# Fitting a nanobody to the strands of a DUF3227 protein

How does a binder cover a greasy patch that is ringed by charge? That was the problem posed by our target, an archaeal DUF3227 domain-containing protein. Its strands displayed valine, leucine and phenylalanine among glutamates, and burying a glutamate is costly unless something replaces the water around it.

The target sequence: MGENKILIRTVIEILGSPKEHVEETMKLVINRAKENFKLLSEKTYKSEEVQGMWSTFAELEISFKDMEQLIIFCFEFMPSSIEVIEPVSFNLKCTDISNTLNDLLAKLHRYDMVVKNLTAENVILKRKQNQ

The starting nanobody: EVQLQASGGGLVQPGGSLRLSCAASGINLRYTIMSWYRQAPGKQREVVATIYASGITLYQDSVEGRFTISRDMAKNTVYLQMNSLKPEDTAVYFCNAKDIRDDGVQYWGQGTQVTVSS

Backbone model:
Amino acid sequence: MGENKILIRTVIEILGSPKEHVEETMKLVINRAKENFKLLSEKTYKSEEVQGMWSTFAELEISFKDMEQLIIFCFEFMPSSIEVIEPVSFNLKCTDISNTLNDLLAKLHRYDMVVKNLTAENVILKRKQNQ
Amino acid sequence: EVQLQASGGGLVQPGGSLRLSCAASGINLRYTIMSWYRQAPGKQREVVATIYASGITLYQDSVEGRFTISRDMAKNTVYLQMNSLKPEDTAVYFCNAKDIRDDGVQYWGQGTQVTVSS
Repeated sequence: MGENKILIRTVIEILGSPKEHVEETMKLVINRAKENFKLLSEKTYKSEEVQGMWSTFAELEISFKDMEQLIIFCFEFMPSSIEVIEPVSFNLKCTDISNTLNDLLAKLHRYDMVVKNLTAENVILKRKQNQ
Repeated sequence: EVQLQASGGGLVQPGGSLRLSCAASGINLRYTIMSWYRQAPGKQREVVATIYASGITLYQDSVEGRFTISRDMAKNTVYLQMNSLKPEDTAVYFCNAKDIRDDGVQYWGQGTQVTVSS
């Protein structure tokens, strides 16, 4: 079976404050993506403030050699959306599906644990501030 | 042509619930910051909830915990679930779309009246 390339269009949104930090962060993110993946195109949009948060968007088109590379991108860059442009369909081995899903589940469990721990720590710190 | 159609308002008793819907056409939610605003009589229009393209949400302090903004990408629709409604929530509610691809051009839906009274 030949290697199937995967072409995606993806949107990365960076939220934060102040505006200059958000825009610099986007530049760093795009540069890191260029270093690690085959970017076919990129477009950065003007930053917008809504409800006290600055939002900066970038639209990227990226070519991946396989599903594993796509999953690595998603974990590292946390894009807001992905649209698969090519191929129209995939043929995947069941073991590849299992491995990919298990890797995703492991990552989600790690994030969930970190969030719960940070939330608990925040409660403790706020109680100390009120003392 | 961009159109935002807000619906779901009405009269409800204190403590009740309503779900507002904002159906969008001519705009892609993947590239759009969606917000709900409200305007009470004699007051300035104020933002109550925002959902960013990433799906991250932000709420005005007075509604946090009671209101939930959400979206259905397949239906190109944004919702505002309003629980534990108070008389202070009485206002005309508007959905707003800020299109990032078009220099943050804003689009407004028609208002839908929410009235909370016994």

Every structure and binding effect here came from computation, not from measurement. Residues are numbered sequentially along each chain, without an antibody scheme. Each mutant was compared with the parent, meaning the best design up to that point.

## CDR1 and CDR2 along the strands

Consider R30H with I56T. Relative to the parent, predicted affinity was raised. The binder's His30 lay against target Ser81, as arginine had, and its Thr56 took over isoleucine's contact with target Leu15. These unchanged partners did not explain the gain or say which mutation mattered. Both were carried forward.

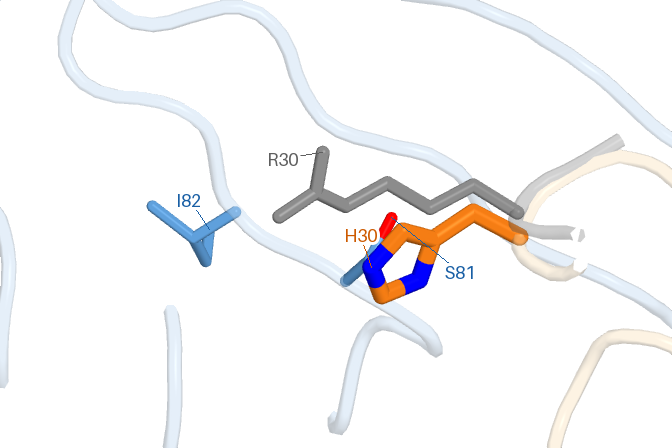
R30H beside target Ser81 and Ile82, with the old side chain gray, the new one orange and target residues blue. In every panel, a dashed line is a polar contact in that particular model; a bond that most other predictions lack is treated as absent in the text.

Following Y52R and L58V, the nanobody was predicted to bind far more weakly. In the parent, Tyr52 covered target Leu15, Met53 and Ser55 and hydrogen-bonded to the backbone of target Val50, while binder Leu58 touched target Gln51. The mutant could not be placed reliably. Perhaps a charge suited that partly oily surface poorly, though the shorter valine may have contributed.

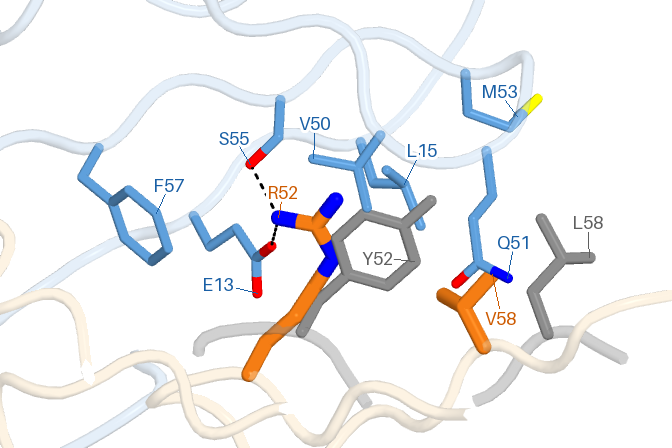
Y52R and L58V with target Leu15, Val50, Gln51, Met53 and Ser55.

## CDR3 over target Phe57

I100R was expected to strengthen the complex. The binder's Ile100 had simply rested on target Tyr45 and Phe57. Arginine kept the Phe57 contact and reached further across the target, meeting Glu48, forming a salt bridge with Glu13, and hydrogen-bonding to the Lys46 backbone and to both backbone and side chain of Ser55. A close approach between binder Asp103 and target Glu48, both negative, also disappeared. A long stalk with a positive tip apparently suited this mixed surface, and Arg100 joined the parent.

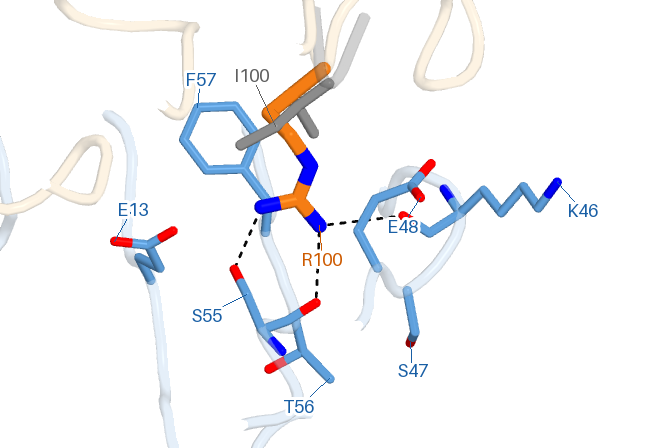
I100R among target Glu13, Lys46, Glu48, Ser55 and Phe57.

The modelled interaction of the I33V, R100W mutant lost a great deal of strength against the parent. Tryptophan lay broadly across the target, including Tyr45 and Phe57, and kept the backbone hydrogen bonds, but gave up the Glu13 salt bridge and the bond to the Ser55 side chain. Binder Val33 still touched target Val50 and added Phe57. Extra packing seemingly could not repay the polar losses, although neither mutation was tested alone.

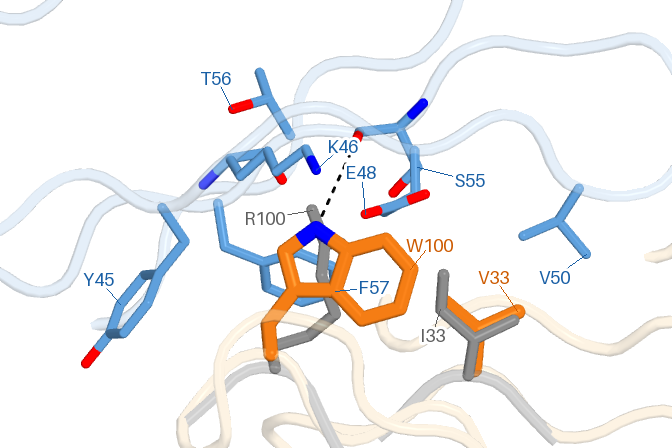
R100W and I33V with target Tyr45, Glu48, Val50, Ser55 and Phe57.

## Around the target's glutamates

Predicted affinity following Y31F and S54A turned out lower. Each mutation removed a hydroxyl. Binder Phe31 still sat on target Val11, Phe57 and Glu59, but no longer hydrogen-bonded to Glu59. Binder Ala54 kept its backbone bond to target Glu13 and lost the side-chain bond. Either glutamate may have missed its donor.

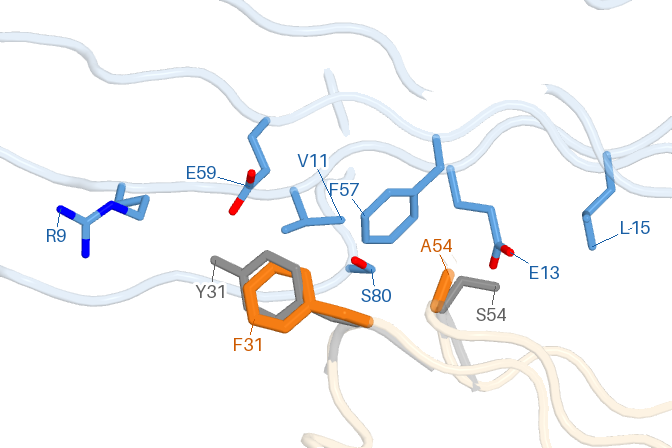
Y31F and S54A with target Val11, Glu13, Phe57, Glu59 and Ser80.

Upon S54G and G104S, the complex was predicted to form less readily. Binder Gly54 held target Glu13 through its backbone alone, and the salt bridge from binder Arg100 to that glutamate was lost too. Binder Ser104 gained a hydrogen bond to target Glu48, which glycine had only grazed, but this apparently did not compensate.

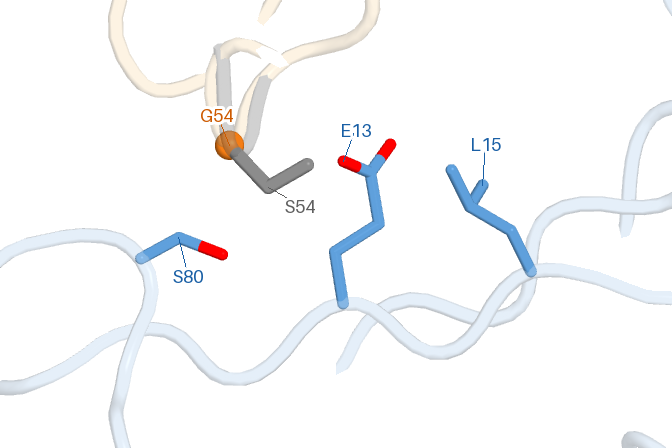
S54G beside target Glu13, Leu15 and Ser80.

## Across CDR2 and CDR3

Now consider T56F, which left computed affinity about level with the parent's. The ring leaned on target Leu15 just as threonine had, and binder Lys98 picked up a hydrogen bond to the backbone of target Glu49. More hydrophobic bulk seemed to buy nothing here, so the binder kept Thr56.

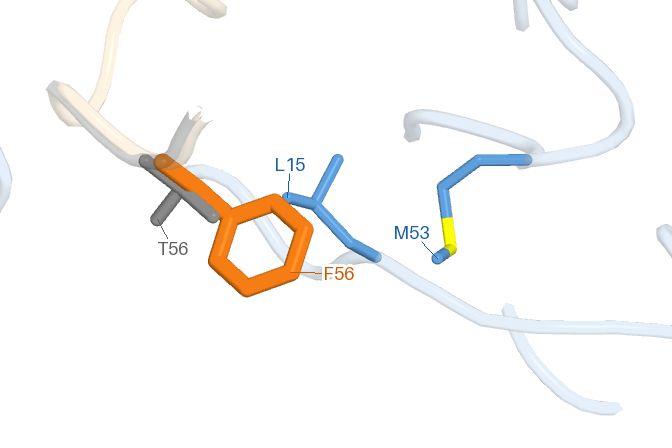
T56F beside target Leu15 and Met53.

Following R100V and R101L, the nanobody was expected to bind much more weakly. The parent's Arg100 had supplied its polar network, and its Arg101 had rested on target Tyr45. No trustworthy arrangement emerged for the mutant, so we could only infer that stripping positive charge from this loop was costly opposite an acidic surface.

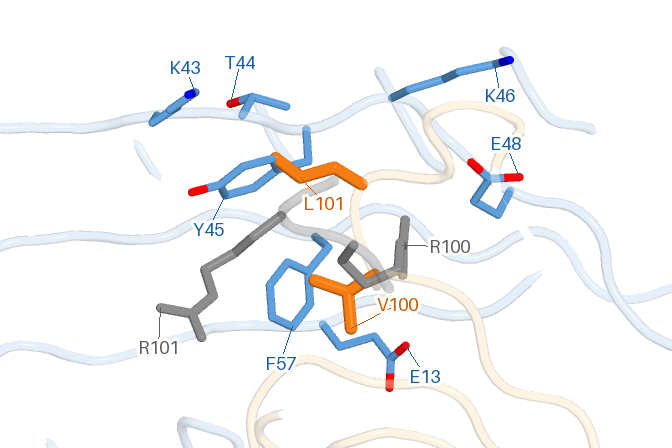
R100V and R101L laid onto the parent's pose, near target Glu13, Tyr45, Glu48 and Phe57.

L58Q was predicted to leave the strength of the complex essentially unchanged. Leucine's packing against target Gln51 and Met53 gave way to hydrogen bonds with the target backbone at Val50 and Gln51. Meanwhile, binder Thr50 lost its own bonds to Gln51. It looked like an even trade, and the parent stood.

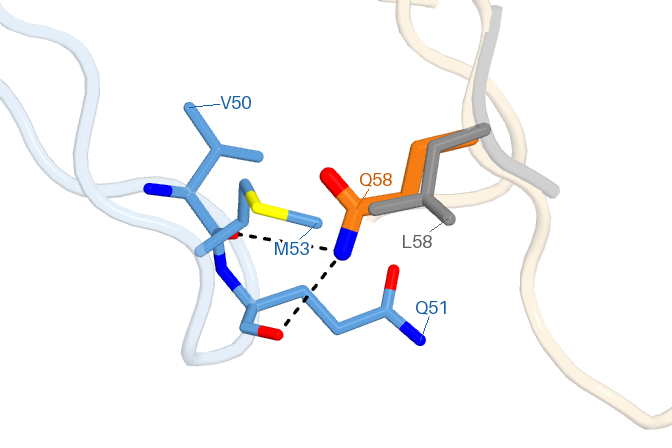
L58Q beside target Val50, Gln51 and Met53.

## Around target Glu13 and Val50

The computed interaction of the S35W, S54F mutant fell far short of the parent's. Binder Ser35 had scarcely reached target Val50, while binder Ser54 had hydrogen-bonded to target Glu13. Large rings may have crowded the interface, and phenylalanine had no hydroxyl to offer, but there was no dependable structure to check.

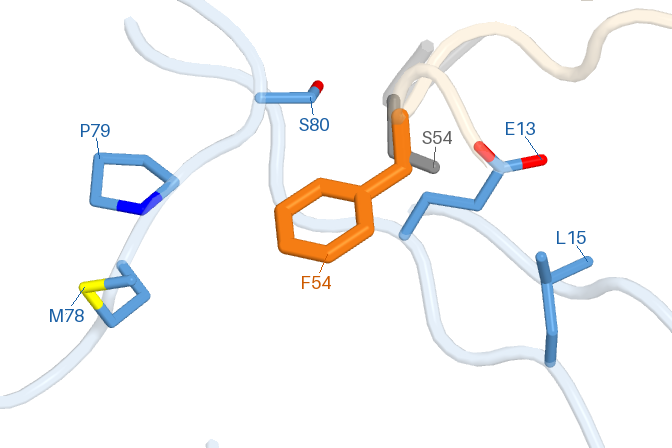
S54F with target Glu13, Leu15, Met78, Pro79 and Ser80.

Modelled affinity following Y52T and R100Y turned out about the same. Binder Thr52 surrendered the ring's broad packing but hydrogen-bonded to target Glu13. Binder Tyr100 lost the salt bridge to that glutamate, yet still bonded to target Ser55 and lay against Tyr45, Glu48 and Phe57. Threonine may have taken over part of arginine's job. The pair was not carried forward.

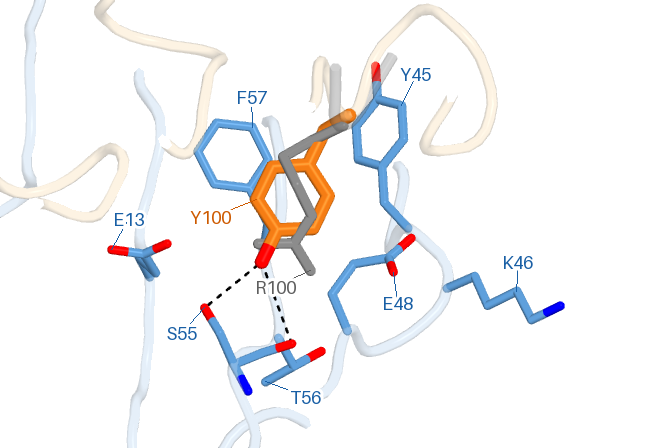
R100Y among target Glu13, Tyr45, Glu48, Ser55 and Phe57.

Upon Y59F and R100T, the complex was expected to form far less readily. Binder Tyr59 had only brushed target Gln51, whereas Arg100 had been deeply engaged. Threonine's short reach was therefore the likelier cause, though the mutant's placement was too uncertain to confirm it.

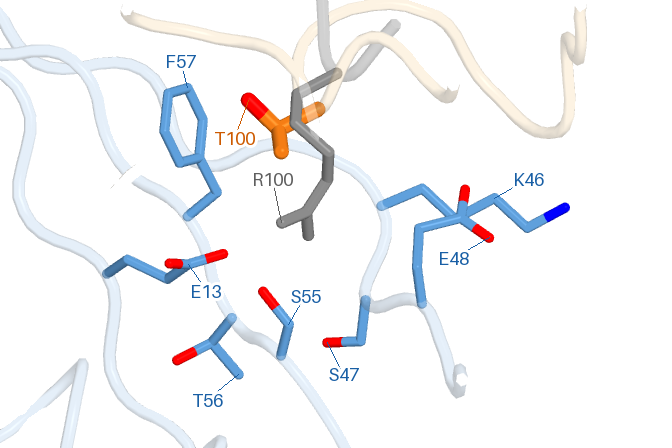
R100T laid onto the parent's pose, near target Glu13, Lys46, Ser55 and Phe57.

Next take S35R with S54D, which sharply lowered predicted affinity. Aspartate put a negative charge where the binder's serine had donated a hydrogen bond to target Glu13, suggesting repulsion. Arginine also added bulk near target Val50. With no reliable bound structure, both explanations stayed open.

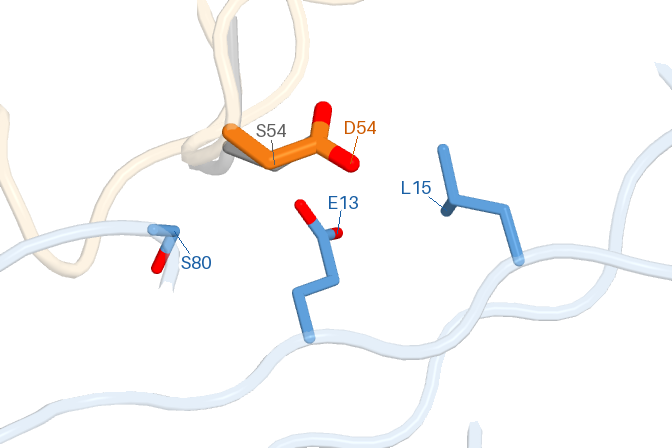
S54D beside target Glu13, Leu15 and Ser80.

## The aromatic contacts

Following Y31K alone, the nanobody was predicted to bind far more weakly. The binder's tyrosine had spanned target Val11, Phe57 and Glu59 while hydrogen-bonding to the last. Lysine might in principle have paired with that glutamate, yet the mutant found no convincing position on the target. Positive charge was apparently no substitute for a ring bearing a hydroxyl.

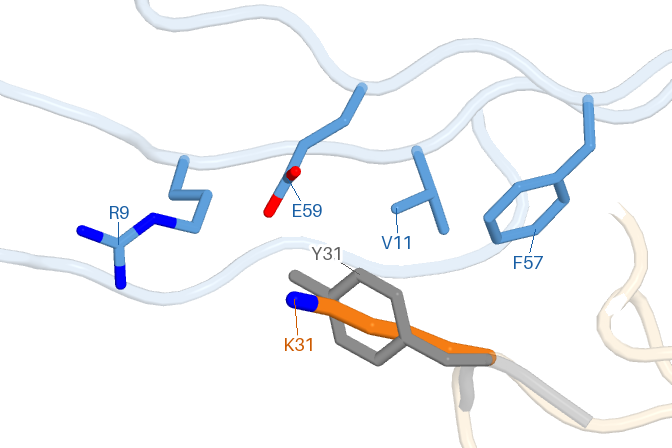
Y31K laid onto the parent's pose, near target Arg9, Val11, Phe57 and Glu59.

Y52F with Q106N was expected to strengthen the complex. Binder Phe52 lost tyrosine's hydrogen bond to the backbone of target Val50 and packed against that residue instead, while still covering target Glu13, Leu15, Met53 and Ser55. Binder Lys98 lost its salt bridge to target Glu48. Binder position 106 made no lasting contact before or after, so a better nonpolar fit at 52 was plausible, though not isolated. Both mutations entered the parent.

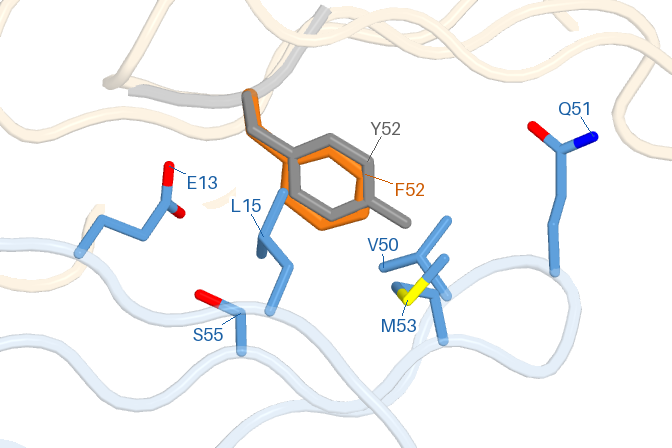
Y52F among target Glu13, Leu15, Val50, Met53 and Ser55.

The modelled interaction of the R100I mutant lost strength against this new parent. Isoleucine touched target Tyr45, Glu48 and Phe57, but the salt bridge to Glu13 and the hydrogen bonds to Lys46 and Ser55 were gone. The reversal supported the idea that arginine's polar tip gave it the advantage, and Arg100 stayed.

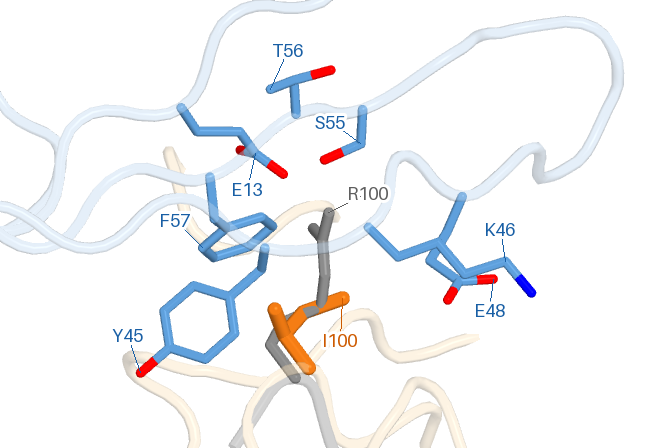
R100I among target Glu13, Tyr45, Glu48, Ser55 and Phe57.

## The whole interface

The best design carried R30H, Y52F, I56T, I100R and Q106N, and was predicted to bind far better than the starting nanobody.

Its sequence: EVQLQASGGGLVQPGGSLRLSCAASGINLHYTIMSWYRQAPGKQREVVATIFASGTTLYQDSVEGRFTISRDMAKNTVYLQMNSLKPEDTAVYFCNAKDRRDDGVNYWGQGTQVTVSS

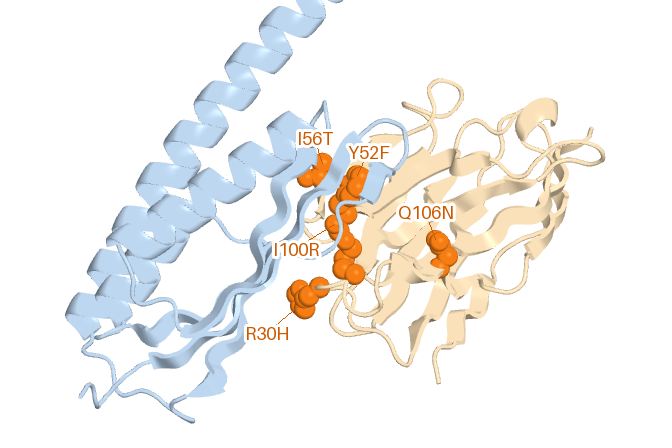
The final complex, with the target pale blue, the binder pale orange and the side chains that differ from the start as orange spheres.

So what did this target want? The predictions favored covering its hydrophobic residues while giving the neighboring glutamates polar partners. At binder position 100, that meant arginine, lying on target Phe57 and reaching Glu13 and Ser55. Tyrosine matched it there in a mutant that also carried Thr52. At binder position 31, they favored tyrosine, with its hydroxyl on target Glu59, and at 54, a small donor, serine, facing target Glu13, although that serine was only ever changed alongside another residue. At binder position 52, the best design laid phenylalanine across target Leu15, Val50 and Met53. Binder positions 56 and 58 were more forgiving.

The predictions disfavored lysine at binder position 31 and isoleucine at 100. With less certainty, because the mutations came in pairs, they also argued against valine, threonine or tryptophan at 100, arginine at 52, bulk at 35, and trading the hydroxyl at 54 for a ring, an acid or a smaller residue.